Reading an antibody interface with a DUF2283 protein

The target is a DUF2283 domain-containing protein from Desulfofundulus, possibly a single domain of it: MKITYDFEGDVLYILLREARPDDSFDINPGITAEVDENGELIGIEIVAARERGISLNDLHLENLPYLPASRAI

The starting binder is an antibody Fv: VH: EVQLVESGGGLVQPGGSLRLSCATSGFEFEDYDMSWVRQPPGKALEWLGFIRNKRSDGTTEYSASVKGRFSISRDNSQSILYLQMNTLRAEDSATYYCARETQLSRILLYWGQGTSVTVSS VL: DIVMTQSPSSLAVSAGEKVTMSCKSSQSLSRDEYSDKRLAWYQQKPGQSPKLLIYWASIRYSGVPDRFTGSGSGTDFTLTINGVQAEDLAVYYCKQDLVLSTFGGGTKLELK

Folding the sequences together gives this model.
Amino acid sequence: MKITYDFEGDVLYILLREARPDDSFDINPGITAEVDENGELIGIEIVAARERGISLNDLHLENLPYLPASRAI
Amino acid sequence: EVQLVESGGGLVQPGGSLRLSCATSGFEFEDYDMSWVRQPPGKALEWLGFIRNKRSDGTTEYSASVKGRFSISRDNSQSILYLQMNTLRAEDSATYYCARETQLSRILLYWGQGTSVTVSS
Amino acid sequence: DIVMTQSPSSLAVSAGEKVTMSCKSSQSLSRDEYSDKRLAWYQQKPGQSPKLLIYWASIRYSGVPDRFTGSGSGTDFTLTINGVQAEDLAVYYCKQDLVLSTFGGGTKLELK
């Protein structure tokens, strides 16, 4: 799982799994889902994230299956 | 910060070829679709085409005006976008911009400063 | 290709006035009633690269003043500047993103 935030553009992207994209569709204004050829979700893009009250400064991760030493992707 | 810098513009004769480069930095280039846009002097912006990110195998789409004459490519290891222009005509004279799209939308958030191409005999 | 028609081609107003400009598409810019309208507005000031103002017809990009308002649906879209300021001197372009991408011809805003 890879979370990418473009600070200047205020665009948040959440990559749930590595797969070849096939299609995309709008969940809500400014929120787009990307799916593979079987219609299974790959990722979610959120534009104007900060204005929607979405902030990575308040990211809470609980009950992770394991916690390796910091790994950048 | 995201940076896009075009280069390779210049004077070229009709029927000639030219390759433009767009050097990128400040983001994971391979994760983004990229567009080329041109603007003839004193005229409107014209979208030329885009190249998809690495996960989408770098496939390309073009406007009808340049399809078959222009090709877009990318070097993900060097973070460089290219525009190969063949069979150039006077009406291809313009400032050429590269632009980065959002991850999934065709919204052009970041633009380079442009490079000038003049096609004349 | 989807044809985008902007009007007027140019206009001049006094600072503080309300400005409205039109963008019309040759076909609807929504896939269905739940999809965002695939239209964006860009501002290009003299000697500069274009900048995003409004995306998906009505959502202001981060940092864009609230005097800029986008509206419309189907084939008819408008950009409104409520209280034009000197720094708004520019050419404004709409762009559709439903089928590839197409810019409109632009509307040049001048201040009296």

The site consists mainly of strands and loops. Acidic Asp6, Asp26, Glu34 and Glu45 lie among Val11, Tyr13, Thr32 and Val47, while loops contribute Glu8, Gly9, Arg20, Pro21, Pro29 and Gly30. Binder residues carry the label VH or VL, and unlabelled residues are the target's. Numbering runs sequentially along each chain.

Every structure and binding effect described here is computed, not measured. Each design is built from and compared with the reference, the best so far, beginning with the starting Fv.

Q: Would VH D57S with VH Y110H be a step backward?

A: No, the prediction is more like standing still, and the reference stays. VH Ser57 trades a salt bridge to Arg20 for a hydrogen bond. VH His110 keeps the tyrosine's hydrogen bond to Asp6 and packing on Glu8, but loses its packing on Asp6 and its bond to the Gly9 backbone. Retaining polar partners may be enough here.

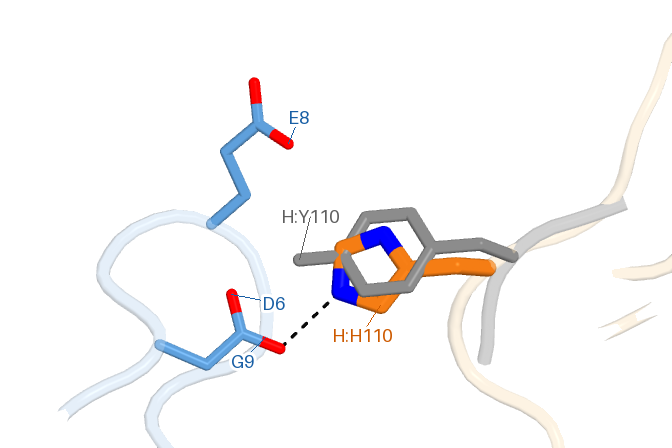
VH Y110H beside Asp6, Glu8 and Gly9, with the old side chain gray, the new one orange and target residues blue. Each close-up shows one of several predicted models, with close polar atoms joined by dashes; the discussion ignores those that don't recur across predictions.

Q: Do VH R55F, VH L109T and VL I59V improve complementarity with the target?

A: No, predicted binding worsens. VH Arg55 hydrogen-bonds to Tyr13 and pairs with Glu34; phenylalanine can do neither, and simply rests against Glu18 and Pro21. VL Val59 gives up the isoleucine's contact with Pro29, while VH position 109 remains peripheral. The lost arginine is a plausible cause, though it is not tested alone.

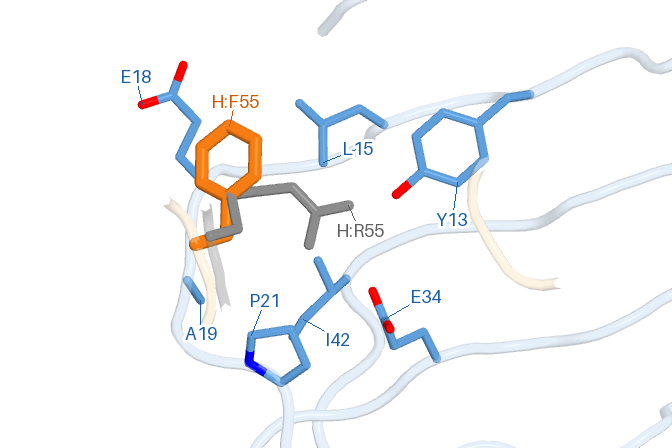
VH R55F among Tyr13, Glu18, Pro21 and Glu34.

Q: Do VH R100Y, VH T102D and VH L104N make the association less stable?

A: Yes, far less stable by prediction, and no reliable bound arrangement emerges. In the reference, VH Arg100 pairs with Asp6, VH Thr102 hydrogen-bonds to Glu45, and VH Leu104 lies against Tyr13, Thr32, Glu34 and Glu45. Removing a positive charge, adding a negative one and shedding hydrophobic surface could each hurt in this acidic neighbourhood.

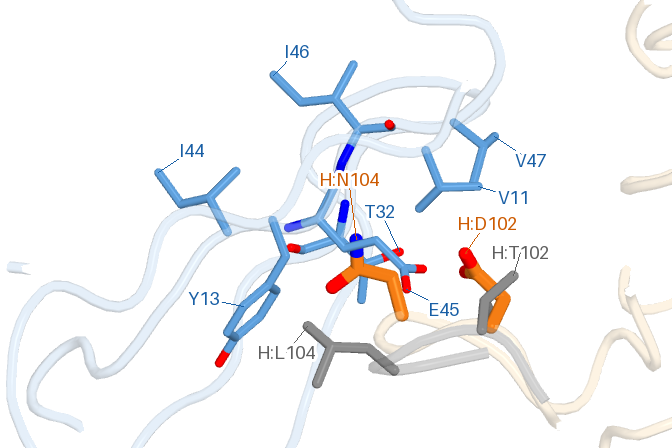
VH L104N and VH T102D, overlaid on the reference pose near Val11, Tyr13, Thr32 and Glu45.

Q: How does VH L104H rate as a modification?

A: Harmful to binding, the model suggests. Histidine keeps the backbone hydrogen bond to Glu45 and adds a bond to Glu34, but loses the packing on Tyr13. The new polar contact apparently cannot make up for leucine's hydrophobic fit.

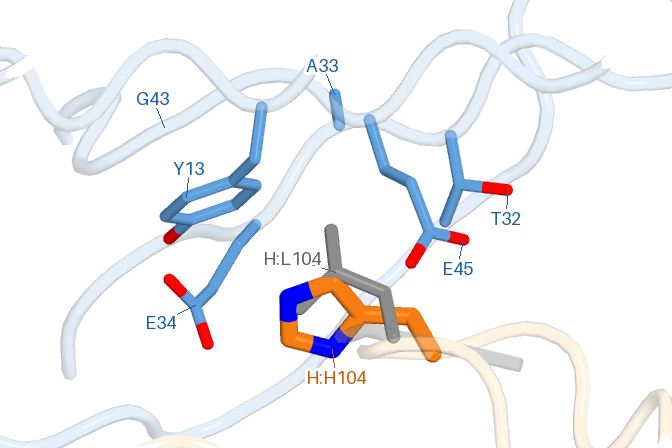
VH L104H amid Tyr13, Thr32, Glu34 and Glu45.

Q: Would VL R31K set this binder back?

A: No, it is a predicted step forward and becomes the reference. The arginine only grazes Asp23 and Ser24, whereas lysine forms a salt bridge with Asp23 and a hydrogen bond to the Ser24 backbone. Nearby, VL Tyr34 gains contact with Ile27 and Asn28. The charge is unchanged, so the shorter side chain probably places it better.

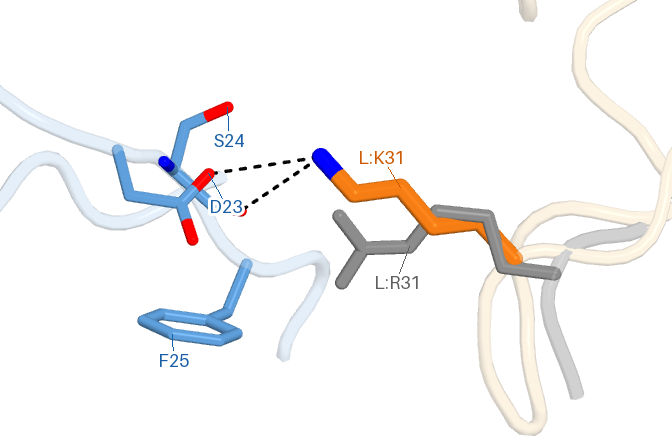
VL R31K next to Asp23, Ser24 and Phe25.

Q: Do VH R55S, VH S105D and VL Y61A give a better-matched interface?

A: No, computed binding worsens sharply. VH Ser55 loses the arginine's links to Tyr13 and Glu34, and VL Ala61 loses the tyrosine's contact with Gly9. VH Asp105 replaces a hydrogen bond to Glu45 with a like charge beside it, which should repel. VH Tyr110 also lets go of Asp6. The blame cannot be divided among these changes.

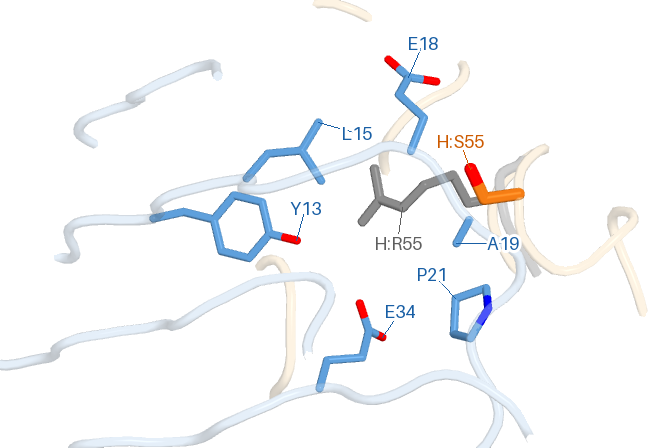
VH R55S with Tyr13, Glu18, Pro21 and Glu34.

Q: Do VH Q103N and VL D32N destabilize the association?

A: No, it is predicted to become more stable, and both mutations enter the reference. VH Asn103 keeps the backbone bond to Glu45, although both it and VH Leu104 lose their packing on Tyr13. VL Asn32 removes a negative charge from beside Asp26. Relief of that repulsion is the likelier explanation, but the pair is only tested together.

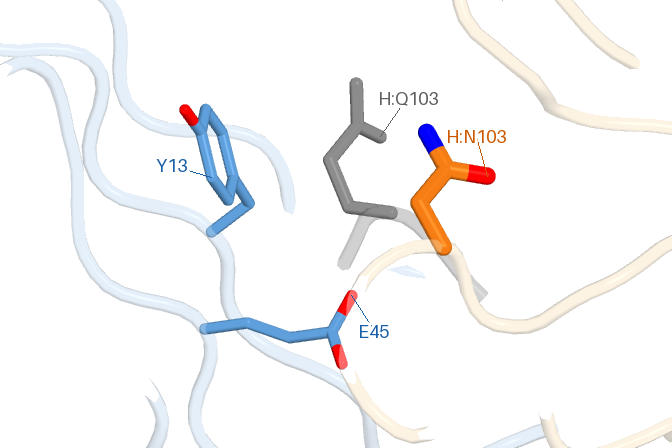
VH Q103N near Tyr13 and Glu45.

Q: How should we rate VL K37N with VL Y55N?

A: Harmful, according to the prediction. VL Tyr55, a framework residue, covers Val47 and hydrogen-bonds to the Ala48 backbone; the small, polar asparagine hardly reaches Val47. VL position 37 loses only a faint contact with Pro29. Uncovering the valine probably matters more, and renewed VH contacts with Tyr13 do not compensate.

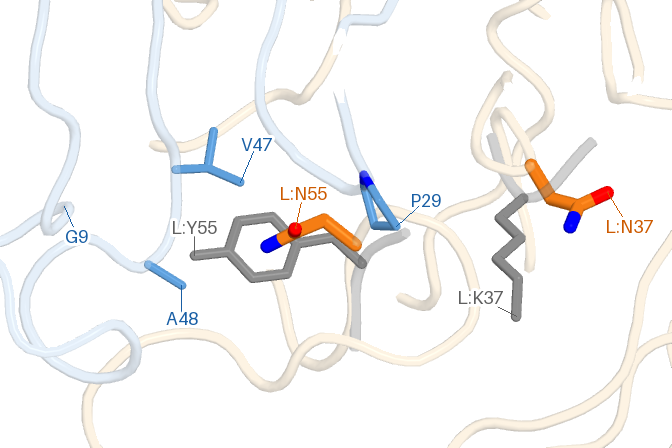
VL Y55N and VL K37N with Pro29, Val47 and Ala48.

Q: Would VH T102V, VH R106Y and VL D97N be a step backward?

A: No, a step forward in predicted binding, and all three are carried into the reference. VH Val102 sits against Val11 and Glu45, as threonine does in the preceding reference, but with a methyl in place of the hydroxyl, which may suit Val11. VH position 106 and VL position 97 make no lasting target contact before or after. This design alone cannot assign the credit.

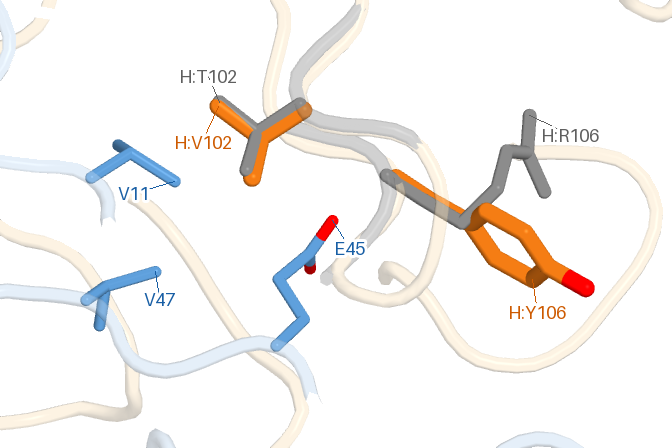
VH T102V and VH R106Y, with Val11, Glu45 and Val47.

Q: Do VH S56D, VL R38F and VL S62D improve complementarity?

A: No, predicted binding is much worse, and the model finds no dependable pose. Phenylalanine cannot reproduce VL Arg38's salt bridge to Asp26 or its hydrogen bond to Thr32. The two serines lie at the margins, VH Ser56 by Arg20 and Pro21, VL Ser62 by Glu8 and Arg50. All three mutations also make the binder more negative, which may be unwelcome at an acidic site.

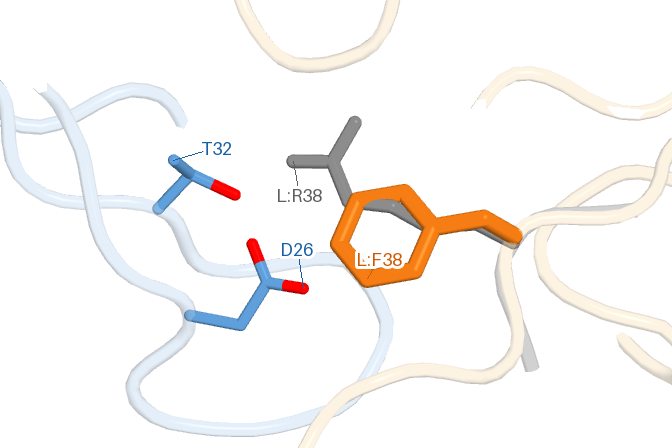
VL R38F, overlaid on the reference pose beside Asp26 and Thr32.

Q: Do VH D57Q and VH V102Y loosen the association?

A: Yes, greatly, in the model. VH Gln57 still touches Arg20 but has no salt bridge. VH Tyr102 keeps Val11 and bonds to Asp6, yet leaves Glu45, and VH Asn103 and VH Leu104 lose their backbone bonds to that glutamate. Since the design with VH Ser57 tolerates losing the same salt bridge, the likelier problem is a bulky ring displacing CDR-H3.

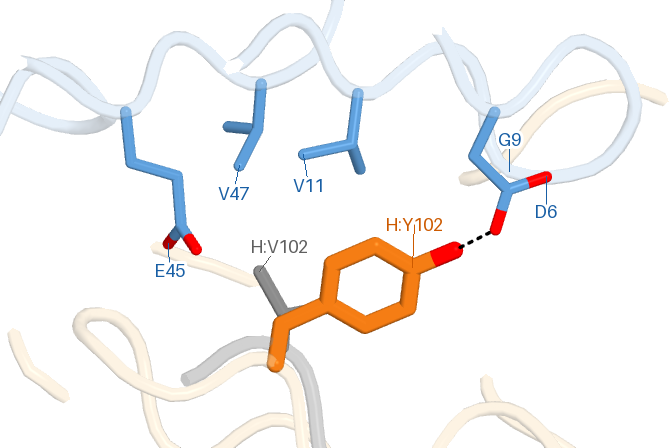
VH V102Y among Asp6, Val11 and Glu45.

Q: How do VL S35G, VL Y55L and VL Y61N rate?

A: Neutral for predicted binding, so the reference stays. VL Gly35 and VL Asn61 draw back from Asp26 and Gly9 respectively, and VL Lys31 loses its salt bridge, while new contacts with Glu8, Gly9 and Ala48 may compensate. VL Leu55 gives up the bond to Ala48 but still covers Val47. Set beside the asparagine tried there, this suggests that hydrophobic cover matters more than the hydrogen bond.

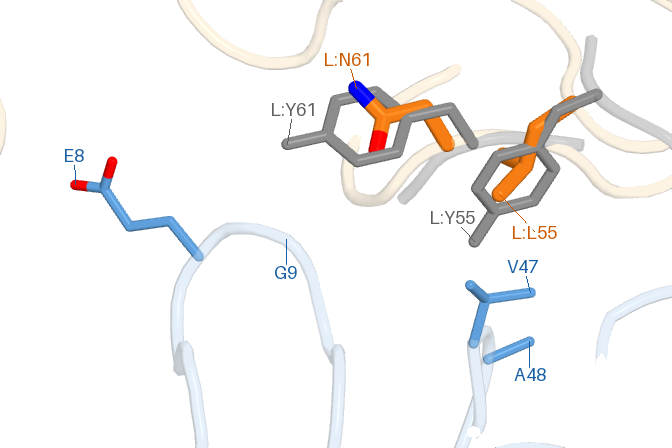
VL Y55L and VL Y61N near Glu8, Gly9, Val47 and Ala48.

Q: Would VL W56S cost the binder ground?

A: Yes, predicted binding falls steeply. The tryptophan lies across Asp26, Pro29 and Gly30, while serine only skims the last two. CDR-L1 suffers as well: VL Lys31 loses Asp23, and VL Asn32 its bond to the Asp26 backbone. The broad ring seems both to cover the proline–glycine loop and to steady neighbouring contacts.

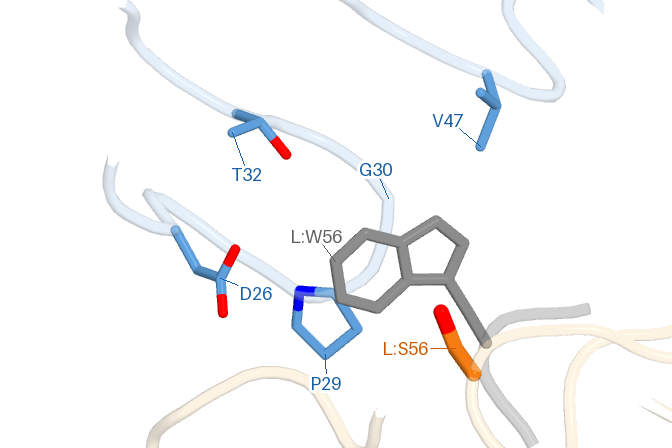
VL W56S facing Asp26, Pro29 and Gly30.

Q: Do VH T59E, VH N103R and VL Y61V make the surfaces fit better?

A: No, computed binding is far worse. VH Glu59 gains a salt bridge to Arg20, and VL Val61 shifts from Gly9 to Glu8. VH Arg103 leans on Tyr13 but loses the backbone bond to Glu45, and VH Val102 also parts from Glu45. Disturbing that grip plausibly outweighs the new ion pair.

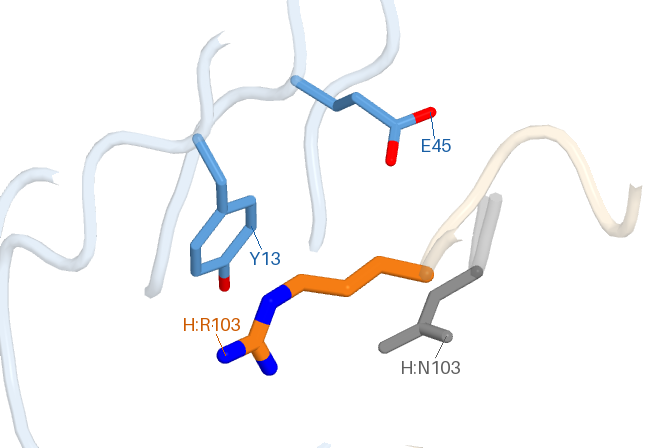
VH N103R beside Tyr13 and Glu45.

Q: Do VH R100L, VH L109G and VL Y61W make the complex less stable?

A: Yes, much less, as modelled. VH Leu100 cannot form the salt bridge to Asp6, and VH Gly109 loses the leucine's light contacts with Asp6, Gly9 and Val11. VL Trp61 spreads over Glu8 and Gly9, but VH Val102 and VH Asn103 lose hold of Glu45. The missing charge and a more flexible CDR-H3 could both contribute.

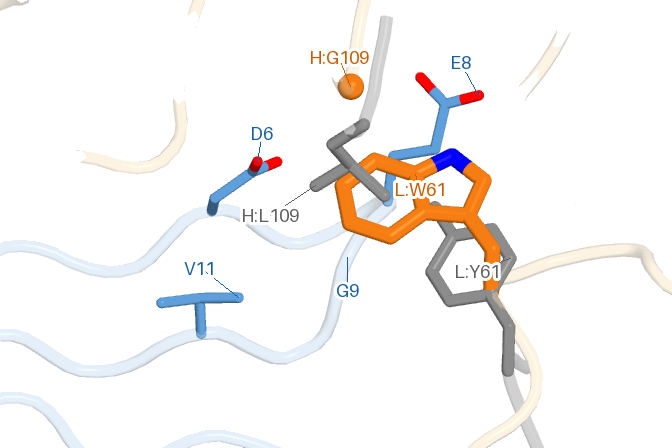
VL Y61W and VH L109G with Asp6, Glu8, Gly9 and Val11.

Q: How does VH V102T rate on its own?

A: Harmful, by prediction. Valine packs against Val11 and Glu45, whereas the similarly sized threonine only brushes them. This reversal isolates one mutation from the earlier successful trio and supports a real contribution from the valine within the model, probably through its nonpolar surface.

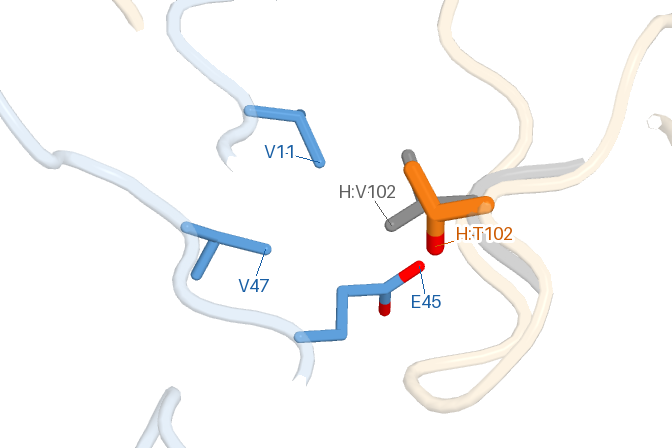
VH V102T near Val11, Glu45 and Val47.

The best design overall carries VH T102V, Q103N and R106Y together with VL R31K, D32N and D97N. It has a confidently modelled interface and is predicted to bind far better than the start.

Its sequence is: VH: EVQLVESGGGLVQPGGSLRLSCATSGFEFEDYDMSWVRQPPGKALEWLGFIRNKRSDGTTEYSASVKGRFSISRDNSQSILYLQMNTLRAEDSATYYCAREVNLSYILLYWGQGTSVTVSS VL: DIVMTQSPSSLAVSAGEKVTMSCKSSQSLSKNEYSDKRLAWYQQKPGQSPKLLIYWASIRYSGVPDRFTGSGSGTDFTLTINGVQAEDLAVYYCKQNLVLSTFGGGTKLELK

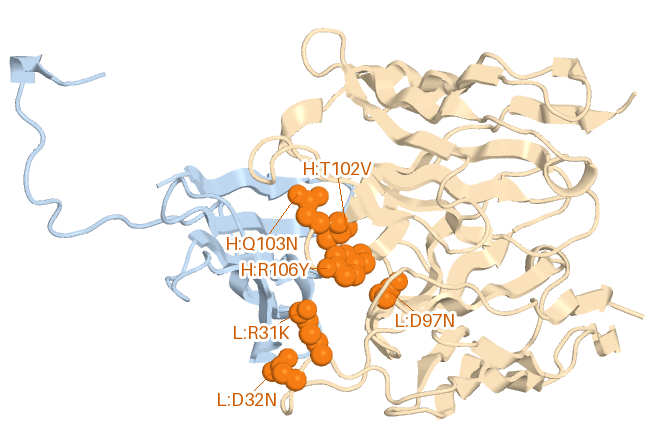
The whole final complex, with the target pale blue, the binder pale orange and side chains that differ from the start as orange spheres.

What does this target want? The predictions favor a CDR-H3 that holds Glu45 through the backbone of VH residues 103 to 105 and the hydroxyl of VH Ser105, with compact, nonpolar valine at VH 102 and leucine at VH 104. On the light chain, they favor tryptophan at VL 56 over Pro29 and Gly30, and tyrosine or leucine at VL 55 over Val47.

They also favor well-placed positive charges. The clearest case is VL Lys31 at Asp23. VH Arg100 at Asp6, VL Arg38 at Asp26 and VH Arg55, which finally pairs with Glu18, look worth keeping, although each is only replaced alongside other mutations. Neutral asparagine appears to suit VL 32.

The changes to avoid, on these predictions, are acidic side chains beside Glu45 or Asp26, bulk that pulls CDR-H3 away from Glu45, and polar replacements for well-seated hydrophobic residues, even when they add a hydrogen bond.